The target is Hdr-like menaquinol oxidoreductase iron-sulfur subunit 1, from Methanomicrobia.

Target sequence: MADVIVHDPALCTGCRQCMTACSFKKYGTYNYNLSLCKVLEDPRGGFVRVHCHHCTDPMCKAACPAGAVLKDEETGVVTIDQMLCVGCKACTYACPISIPQMGRGLKIMVKCDMCGGDPECIKVCSSKAIKLMSREQADALVSEMAARPFVPATRPIAGANKA

Starting nanobody, numbered sequentially: QVQLVESGGGLVQAGGSLRLSCAASRSDSKYYFMGWYRQAPGKQRELVADINMVGQANYADSVKGRFTIARDNAKNTAYLQMNSLKPEDTAVYYCNAESPYYYGPELWGQGTQVTVSS

Here is the predicted structure of the unmutated complex.
């Protein structure tokens, strides 16, 4: 049963609490730049959330020269093994939405690991804009959402920290 | 798979207080969202308050400053403290719980009557 996070832009208020919850879970601090998910203003209006989709055939895994990117066969979660990672960023450049990023204070890559199946980002979402869904259901929904805006490359967020 | 059991309703004079409780029959389930709705005779059911798993709450404008929602995650229990009650708060109050899943079942209690006399 591979669960993935889905985002409903119609419900998203852009509050970015999911980003601070993510950075707090991973590093004990509230810092948008350390978050493994991003909430961006859509130039066409509203907000889009950029987060790992734990792909069926992950480009980040295929690109890793150290074999550090793993996909769990039962959960479908894609993780980076810190014992094997050499920090080369190949996974970042292979991911179409550049999800893996350099870990704070470490020469290794980090990415969303679903918080072990208990996502902190969903727990803090007051507008219920992010939910879990099976991959099969998410794939079916994508065909219905073909007209929705695509997620652009990461951009600075107005009001967060312009940094 | 589970039932929500409300308690704490009753008759109270205007200006009084009541505390509603809502407990899930199983403590091992994770409900990321819990809330209270109410329905007065002849009106649609409306949100009163909801609370996410980390204790952040939303309130209807008509109850802000008078009602407080809280939850105890270990007991899968939500509480609604209702202060400064008005006759307009008279309704059947329903507890609601939601899983983190998009297609997951939404659970409702049977409701508890709150009557505020003038």
């Amino acid at each position: 049963m591979a669960d993935v996070i889905v985002h409903d832009p119609a419900l998203c208020t852009g509050c970015r609490q999911c980003m601070t919850a993510c950075s707090f879970k991973k590093y004990g601090t509230y810092n948008y730049n350390l978050s493994l998910c991003k909430v961006l203003e859509d130039p066409r209006g509203g907000f889009v959330r950029v987060h790992c989709h734990h792909c069926t055939d992950p480009m980040c895994k295929a690109a890793c020269p150290a074999g550090a990117v793993l996909k769990d066969e039962e959960t479908g979660v894609v993780t980076i093994d810190q014992m094997l990672c050499v920090g080369c960023k190949a996974c970042t450049y292979a991911c179409p939405i550049s999800i893996p990023q350099m870990g704070r204070g470490l020469k290794i890559m980090v990415k969303c690991d679903m918080c072990g199946g208990d996502p902190e980002c969903i727990k803090v979402c007051s507008s219920k804009a992010i939910k879990l869904m099976s991959r099969e259901q998410a794939d079916a929904l994508v065909s219905e959402m073909a007209a929705r805006p695509f997620v652009p490359a990461t951009r600075p967020i107005a009001g967060a920290n312009k940094a | 798979q589970v039932q929500l059991v409300e308690s704490g309703g009753g008759l109270v004079q205007a200006g009084g207080s009541l505390r509603l409780s809502c407990a899930a029959s199983r403590s091992d389930s994770k409900y990321y969202f819990m809330g209270w709705y109410r329905q007065a005779p002849g009106k649609q059911r409306e949100l009163v308050a909801d609370i996410n798993m980390v204790g952040q709450a939303n309130y209807a404008d008509s109850v802000k400053g008078r009602f407080t929602i809280a939850r105890d995650n270990a007991k899968n229990t939500a509480y609604l403290q209702m202060n400064s009650l008005k006759p307009e708060d008279t309704a059947v109050y329903y507890c609601n719980a939601e899983s983190p899943y998009y297609y997951g079942p939404e659970l409702w209690g049977q409701g508890t009557q709150v009557t505020v006399s003038s």

All structures and binding outcomes here are computed, not measured.

## Variant 1

Q: What does E98K+Y101V do in the binder's CDR3?

A: It is predicted to be severely damaging, and no reliable pose emerges. The swaps remove Glu98's salt bridge to target Lys128 and Tyr101's hydrogen bond to target Asp3. Lys98 may repel Lys128, though either swap could be responsible.

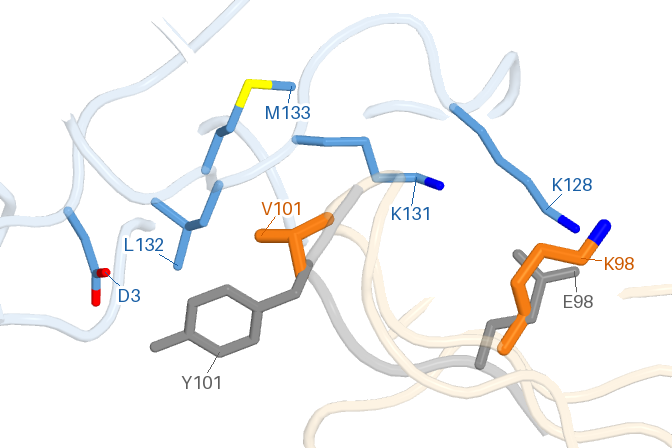
E98K+Y101V overlaid on the earlier pose, with old side chains gray, new ones orange, and target Asp3, Lys128 and Leu132 blue. The close-ups each come from a single predicted structure, whose polar contacts are dashed; some don't hold up in repeat predictions, and the text doesn't count them.

## Variant 2

Q: How does K30S+E98D, spanning CDR1 and CDR3, fare?

A: This is a far poorer predicted binder, with no trustworthy pose. Serine cannot replace Lys30's salt bridge to target Asp118, and Asp98, though still acidic, may be too short to pair well with target Lys128.

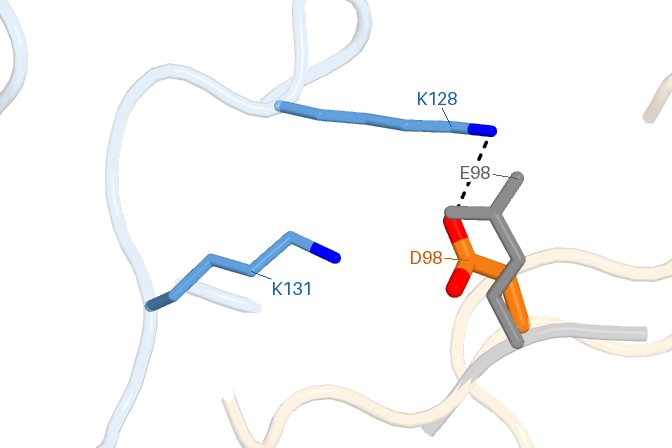
E98D beside target Lys128 and Lys131.

## Variant 3

Q: What about Q56G+Y103F, in CDR2 and CDR3?

A: The pair is predicted to be advantageous and becomes the template, the design that further swaps build on. Gly56 gives up a hydrogen bond to target Gln17, while binder Asn52 gains one to target Ser126. Phe103 rests against target Met133 and Gln137 as tyrosine did, so the hydroxyl seems dispensable. Neither swap can be credited alone.

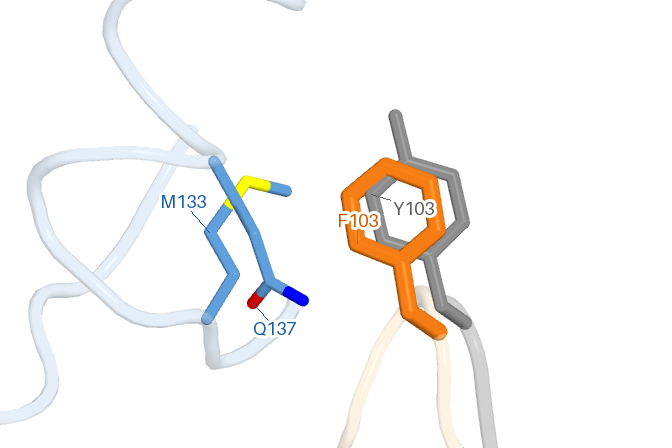
Y103F with target Met133 and Gln137.

## Variant 4

Q: What happens when Y32F removes a CDR1 hydroxyl?

A: Binding is predicted to weaken sharply. Tyr32 hydrogen-bonds to target Asp118 and lies against Ile122 and Lys123, whereas Phe32 makes no lasting contact. Binder Lys30 also loses its salt bridge, suggesting that the hydroxyl helps seat the loop.

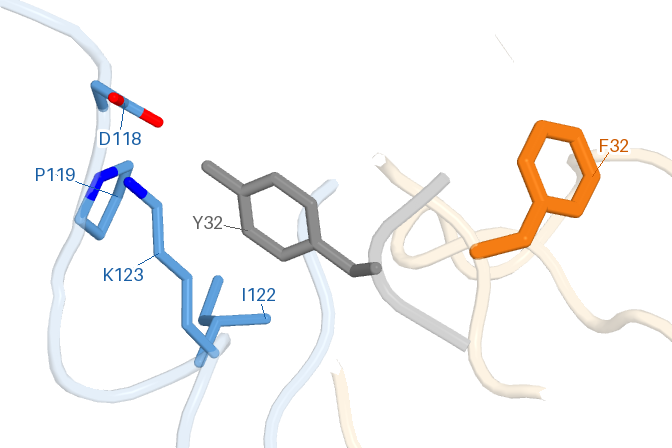
Y32F near target Asp118, Ile122 and Lys123.

## Variant 5

Q: How does Y32D+F103T, trading rings for small polar groups, compare?

A: It is a much poorer predicted binder. Asp32 leaves the tyrosine's contacts for a salt bridge with target Lys131, and Thr103 hydrogen-bonds to target Gln137 but loses Met133. The new polar links apparently cannot repay the lost aromatic packing.

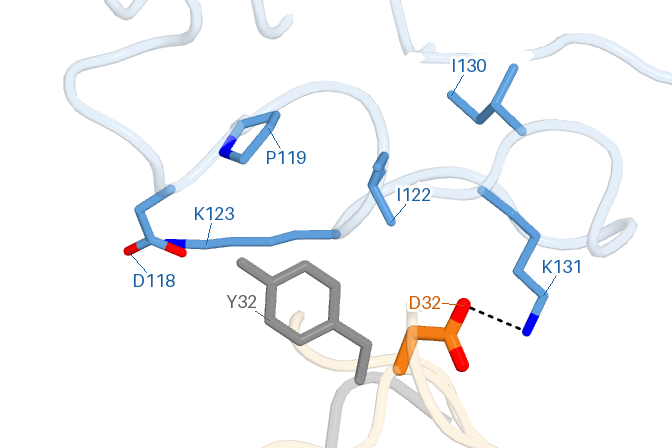
Y32D among target Asp118, Ile122, Lys123 and Lys131.

## Variant 6

Q: And Y32Q+Y101F?

A: These swaps are predicted to be very damaging. The pose shifts, with Gln32 hydrogen-bonding to target Lys131 and the backbone of Ile122 and Ile130 instead of Asp118. Phe101 still touches target Asp3 and Leu132 but lacks the hydroxyl that bonded to Asp3. Either change may contribute.

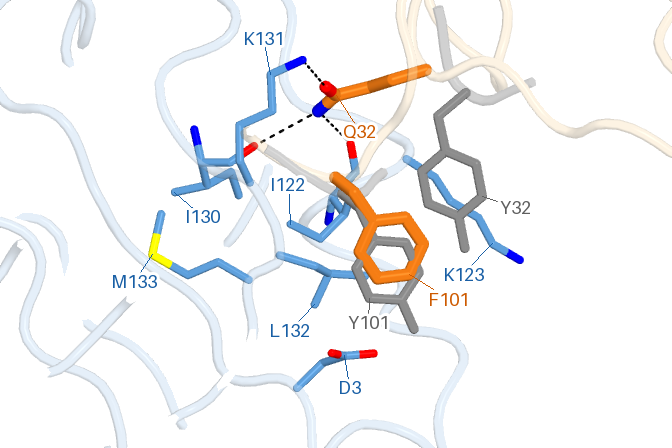
Y32Q+Y101F with target Asp3, Ile122, Ile130, Lys131 and Leu132.

## Variant 7

Q: What comes of F33Y+Y101R, in CDR1 and CDR3?

A: The pair is predicted to be tolerated, with no clear gain, so the template stays. Arg101 forms a salt bridge with target Asp3, perhaps offsetting its lost contact with Leu132. Tyr33 keeps target Lys128 but not Lys131. Binder Lys30 and Tyr32 lose their bonds to target Asp118, so those links seem not always essential.

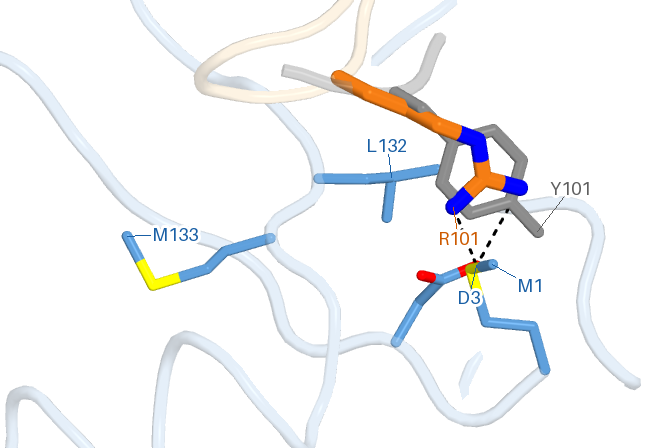
Y101R beside target Met1, Asp3, Leu132 and Met133.

## Variant 8

Q: What does an extra methyl group in CDR3, S99T, do?

A: It is predicted to strengthen binding and joins the template. Neither serine nor threonine touches the target consistently, so the contacts do not explain the gain.

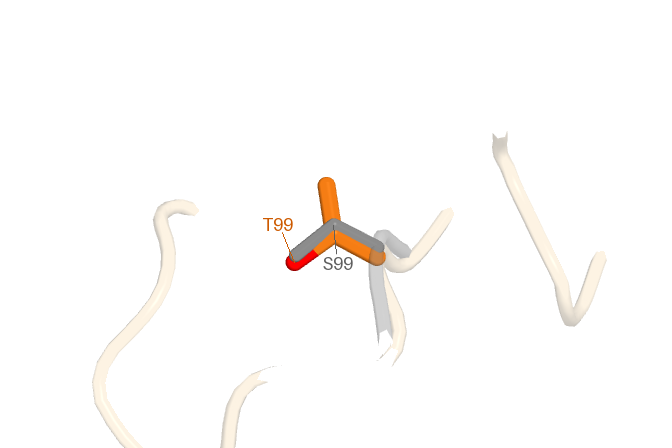
S99T, with no target residue near enough to draw.

## Variant 9

Q: How does the CDR2 swap D50Q turn out?

A: It is predicted to weaken binding. Asp50's salt bridge with target Lys128 becomes a hydrogen bond from neutral Gln50, which probably surrenders charge attraction without adding anything to compensate.

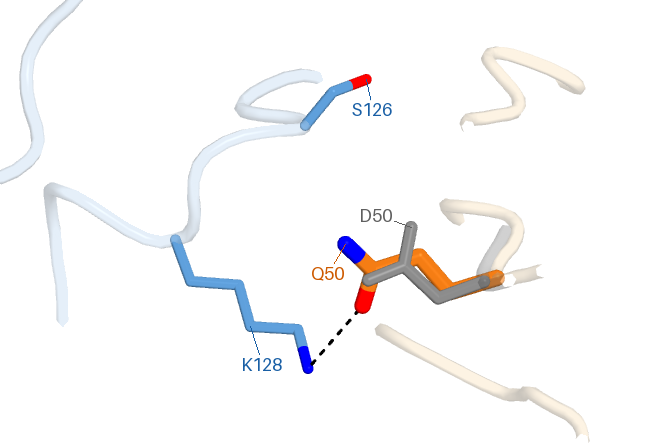
D50Q near target Ser126 and Lys128.

## Variant 10

Q: What if Y32H+Y101L replaces two tyrosines?

A: The result is a far poorer predicted binder that cannot be placed reliably. Histidine may not reproduce Tyr32's fit around target Asp118, Ile122 and Lys123, and leucine offers target Asp3 no polar partner.

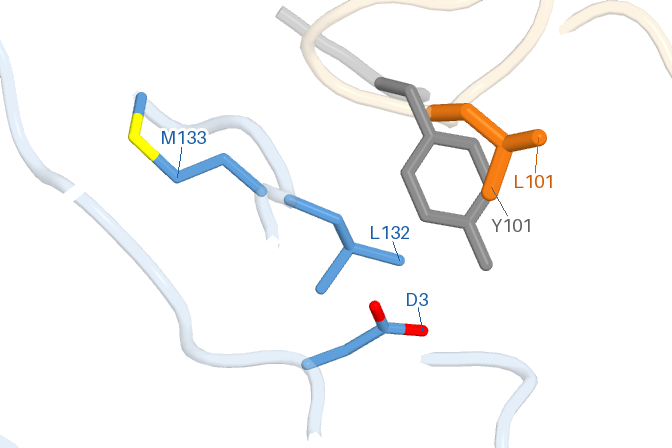
Y101L overlaid on the earlier pose, with target Asp3, Leu132 and Met133.

## Variant 11

Q: What is the effect of P100S in CDR3?

A: It is predicted to be highly damaging. Ser100 keeps the backbone hydrogen bond with target Leu132 but loses proline's packing against Ile122 and Leu132. The ring probably both fills this nonpolar spot and stiffens the loop.

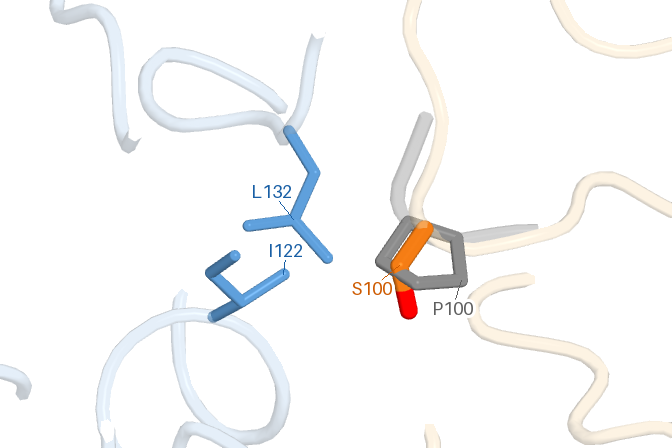
P100S beside target Ile122 and Leu132.

## Variant 12

Q: How do larger nonpolar side chains, A57L+P100M, fare?

A: They are predicted to weaken binding greatly. In CDR2, Leu57 loses alanine's faint touch on target Ser126. Met100 retains proline's contacts and adds target Lys123, but binder Tyr32 loses its hold on target Asp118 and Lys123. Proline's shape may matter beyond its hydrophobicity, although Leu57 could share the blame.

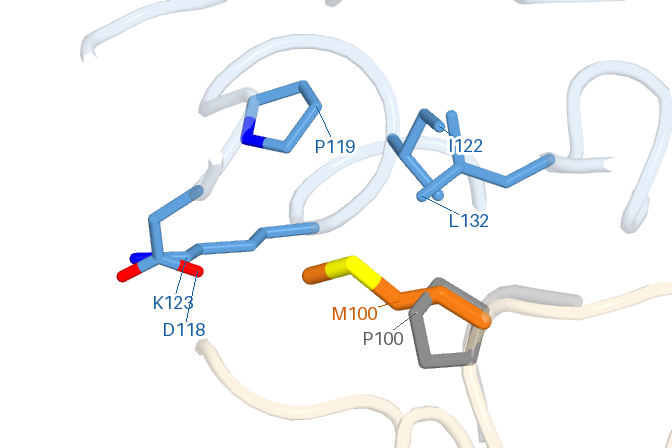
P100M among target Asp118, Ile122, Lys123 and Leu132.

## Variant 13

Q: Where does K30M+F103S lead?

A: To a much poorer predicted binder. Uncharged Met30 loses the salt bridge to target Asp118, and binder Tyr32 loses its hydrogen bond there too. Little Ser103 leaves target Met133 and only grazes Gln137. Both sites plausibly contribute.

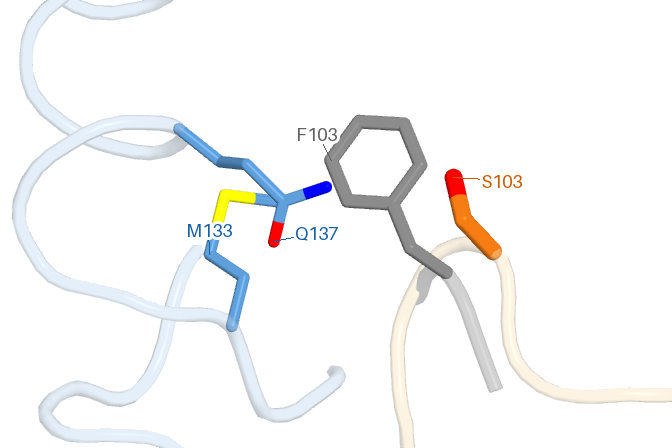
F103S with target Met133 and Gln137.

## Variant 14

Q: What should we expect from D50W+G104E, in CDR2 and CDR3?

A: The pair is predicted to be advantageous and enters the template. Trp50 trades the salt bridge for packing along target Ser126, Ser127 and Lys128, while binder Asn52 exchanges its hydrogen bond to target Ser126 for one to the Cys125 backbone. A broad ring may repay the lost charge as glutamine could not. Glu104 has no stable contact, but its contribution cannot be excluded.

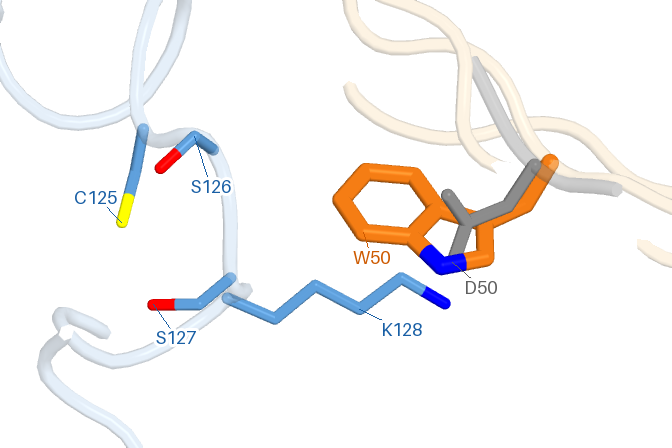
D50W beside target Cys125, Ser126, Ser127 and Lys128.

## Variant 15

Q: What does F33E do in CDR1?

A: It is predicted to weaken binding severely, leaving no dependable pose. Phe33 lies against target Ile122 and Lys128. Glutamate could in principle pair with the lysine, but the site seems to prefer an aromatic surface.

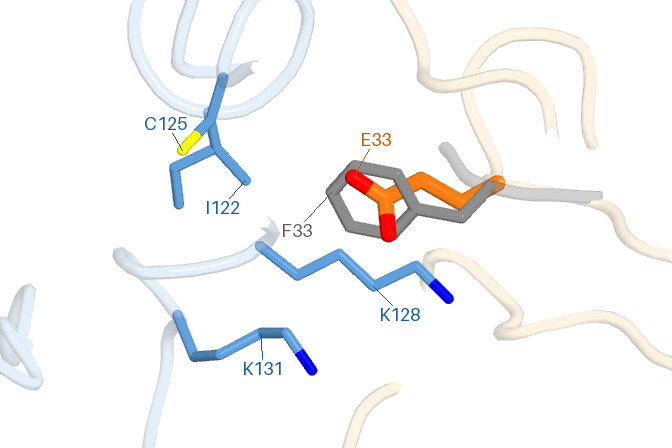
F33E overlaid on the earlier pose, with target Ile122, Cys125, Lys128 and Lys131.

## What the predictions favor

The best design is variant 14, carrying D50W+Q56G+S99T+Y103F+G104E. It is a far better predicted binder than the start, with a confidently modelled interface.

Final sequence: QVQLVESGGGLVQAGGSLRLSCAASRSDSKYYFMGWYRQAPGKQRELVAWINMVGGANYADSVKGRFTIARDNAKNTAYLQMNSLKPEDTAVYYCNAETPYYFEPELWGQGTQVTVSS

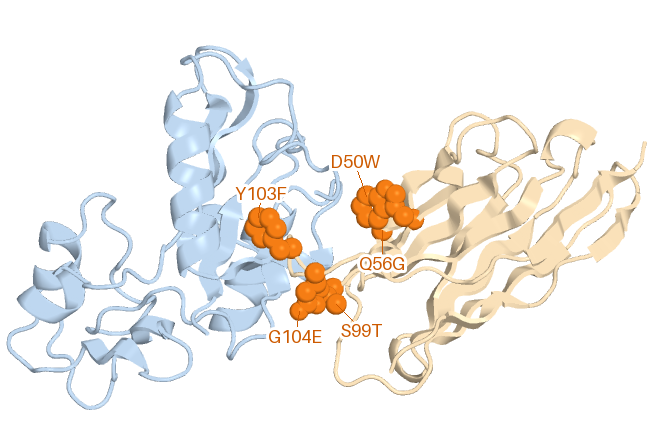
The final complex, with the target pale blue, the binder pale orange and side chains that differ from the start as orange spheres.

In the binder's CDR1, the predictions favor positive Lys30 by target Asp118, Tyr32 with its hydroxyl, and an aromatic ring at 33 against target Ile122 and Lys128. In CDR2, they favor broad Trp50 along target residues 126 to 128, with binder Asn52, Met53 and Val54 holding target residues 123 to 125 through backbone hydrogen bonds and packing.

In CDR3, they favor Glu98 paired with target Lys128 and Lys131, threonine at 99, and Pro100 and Tyr102 bonding backbone to backbone with target Leu132. Binder position 101 suits a partner for target Asp3, tyrosine or perhaps arginine, and 103 suits a ring against target Met133.

Single swaps argue against Phe32, Glu33, Gln50 and Ser100 in the binder. Paired swaps warn, less directly, against neutralizing Lys30, shortening Glu98 or reversing its charge, and shrinking Phe103.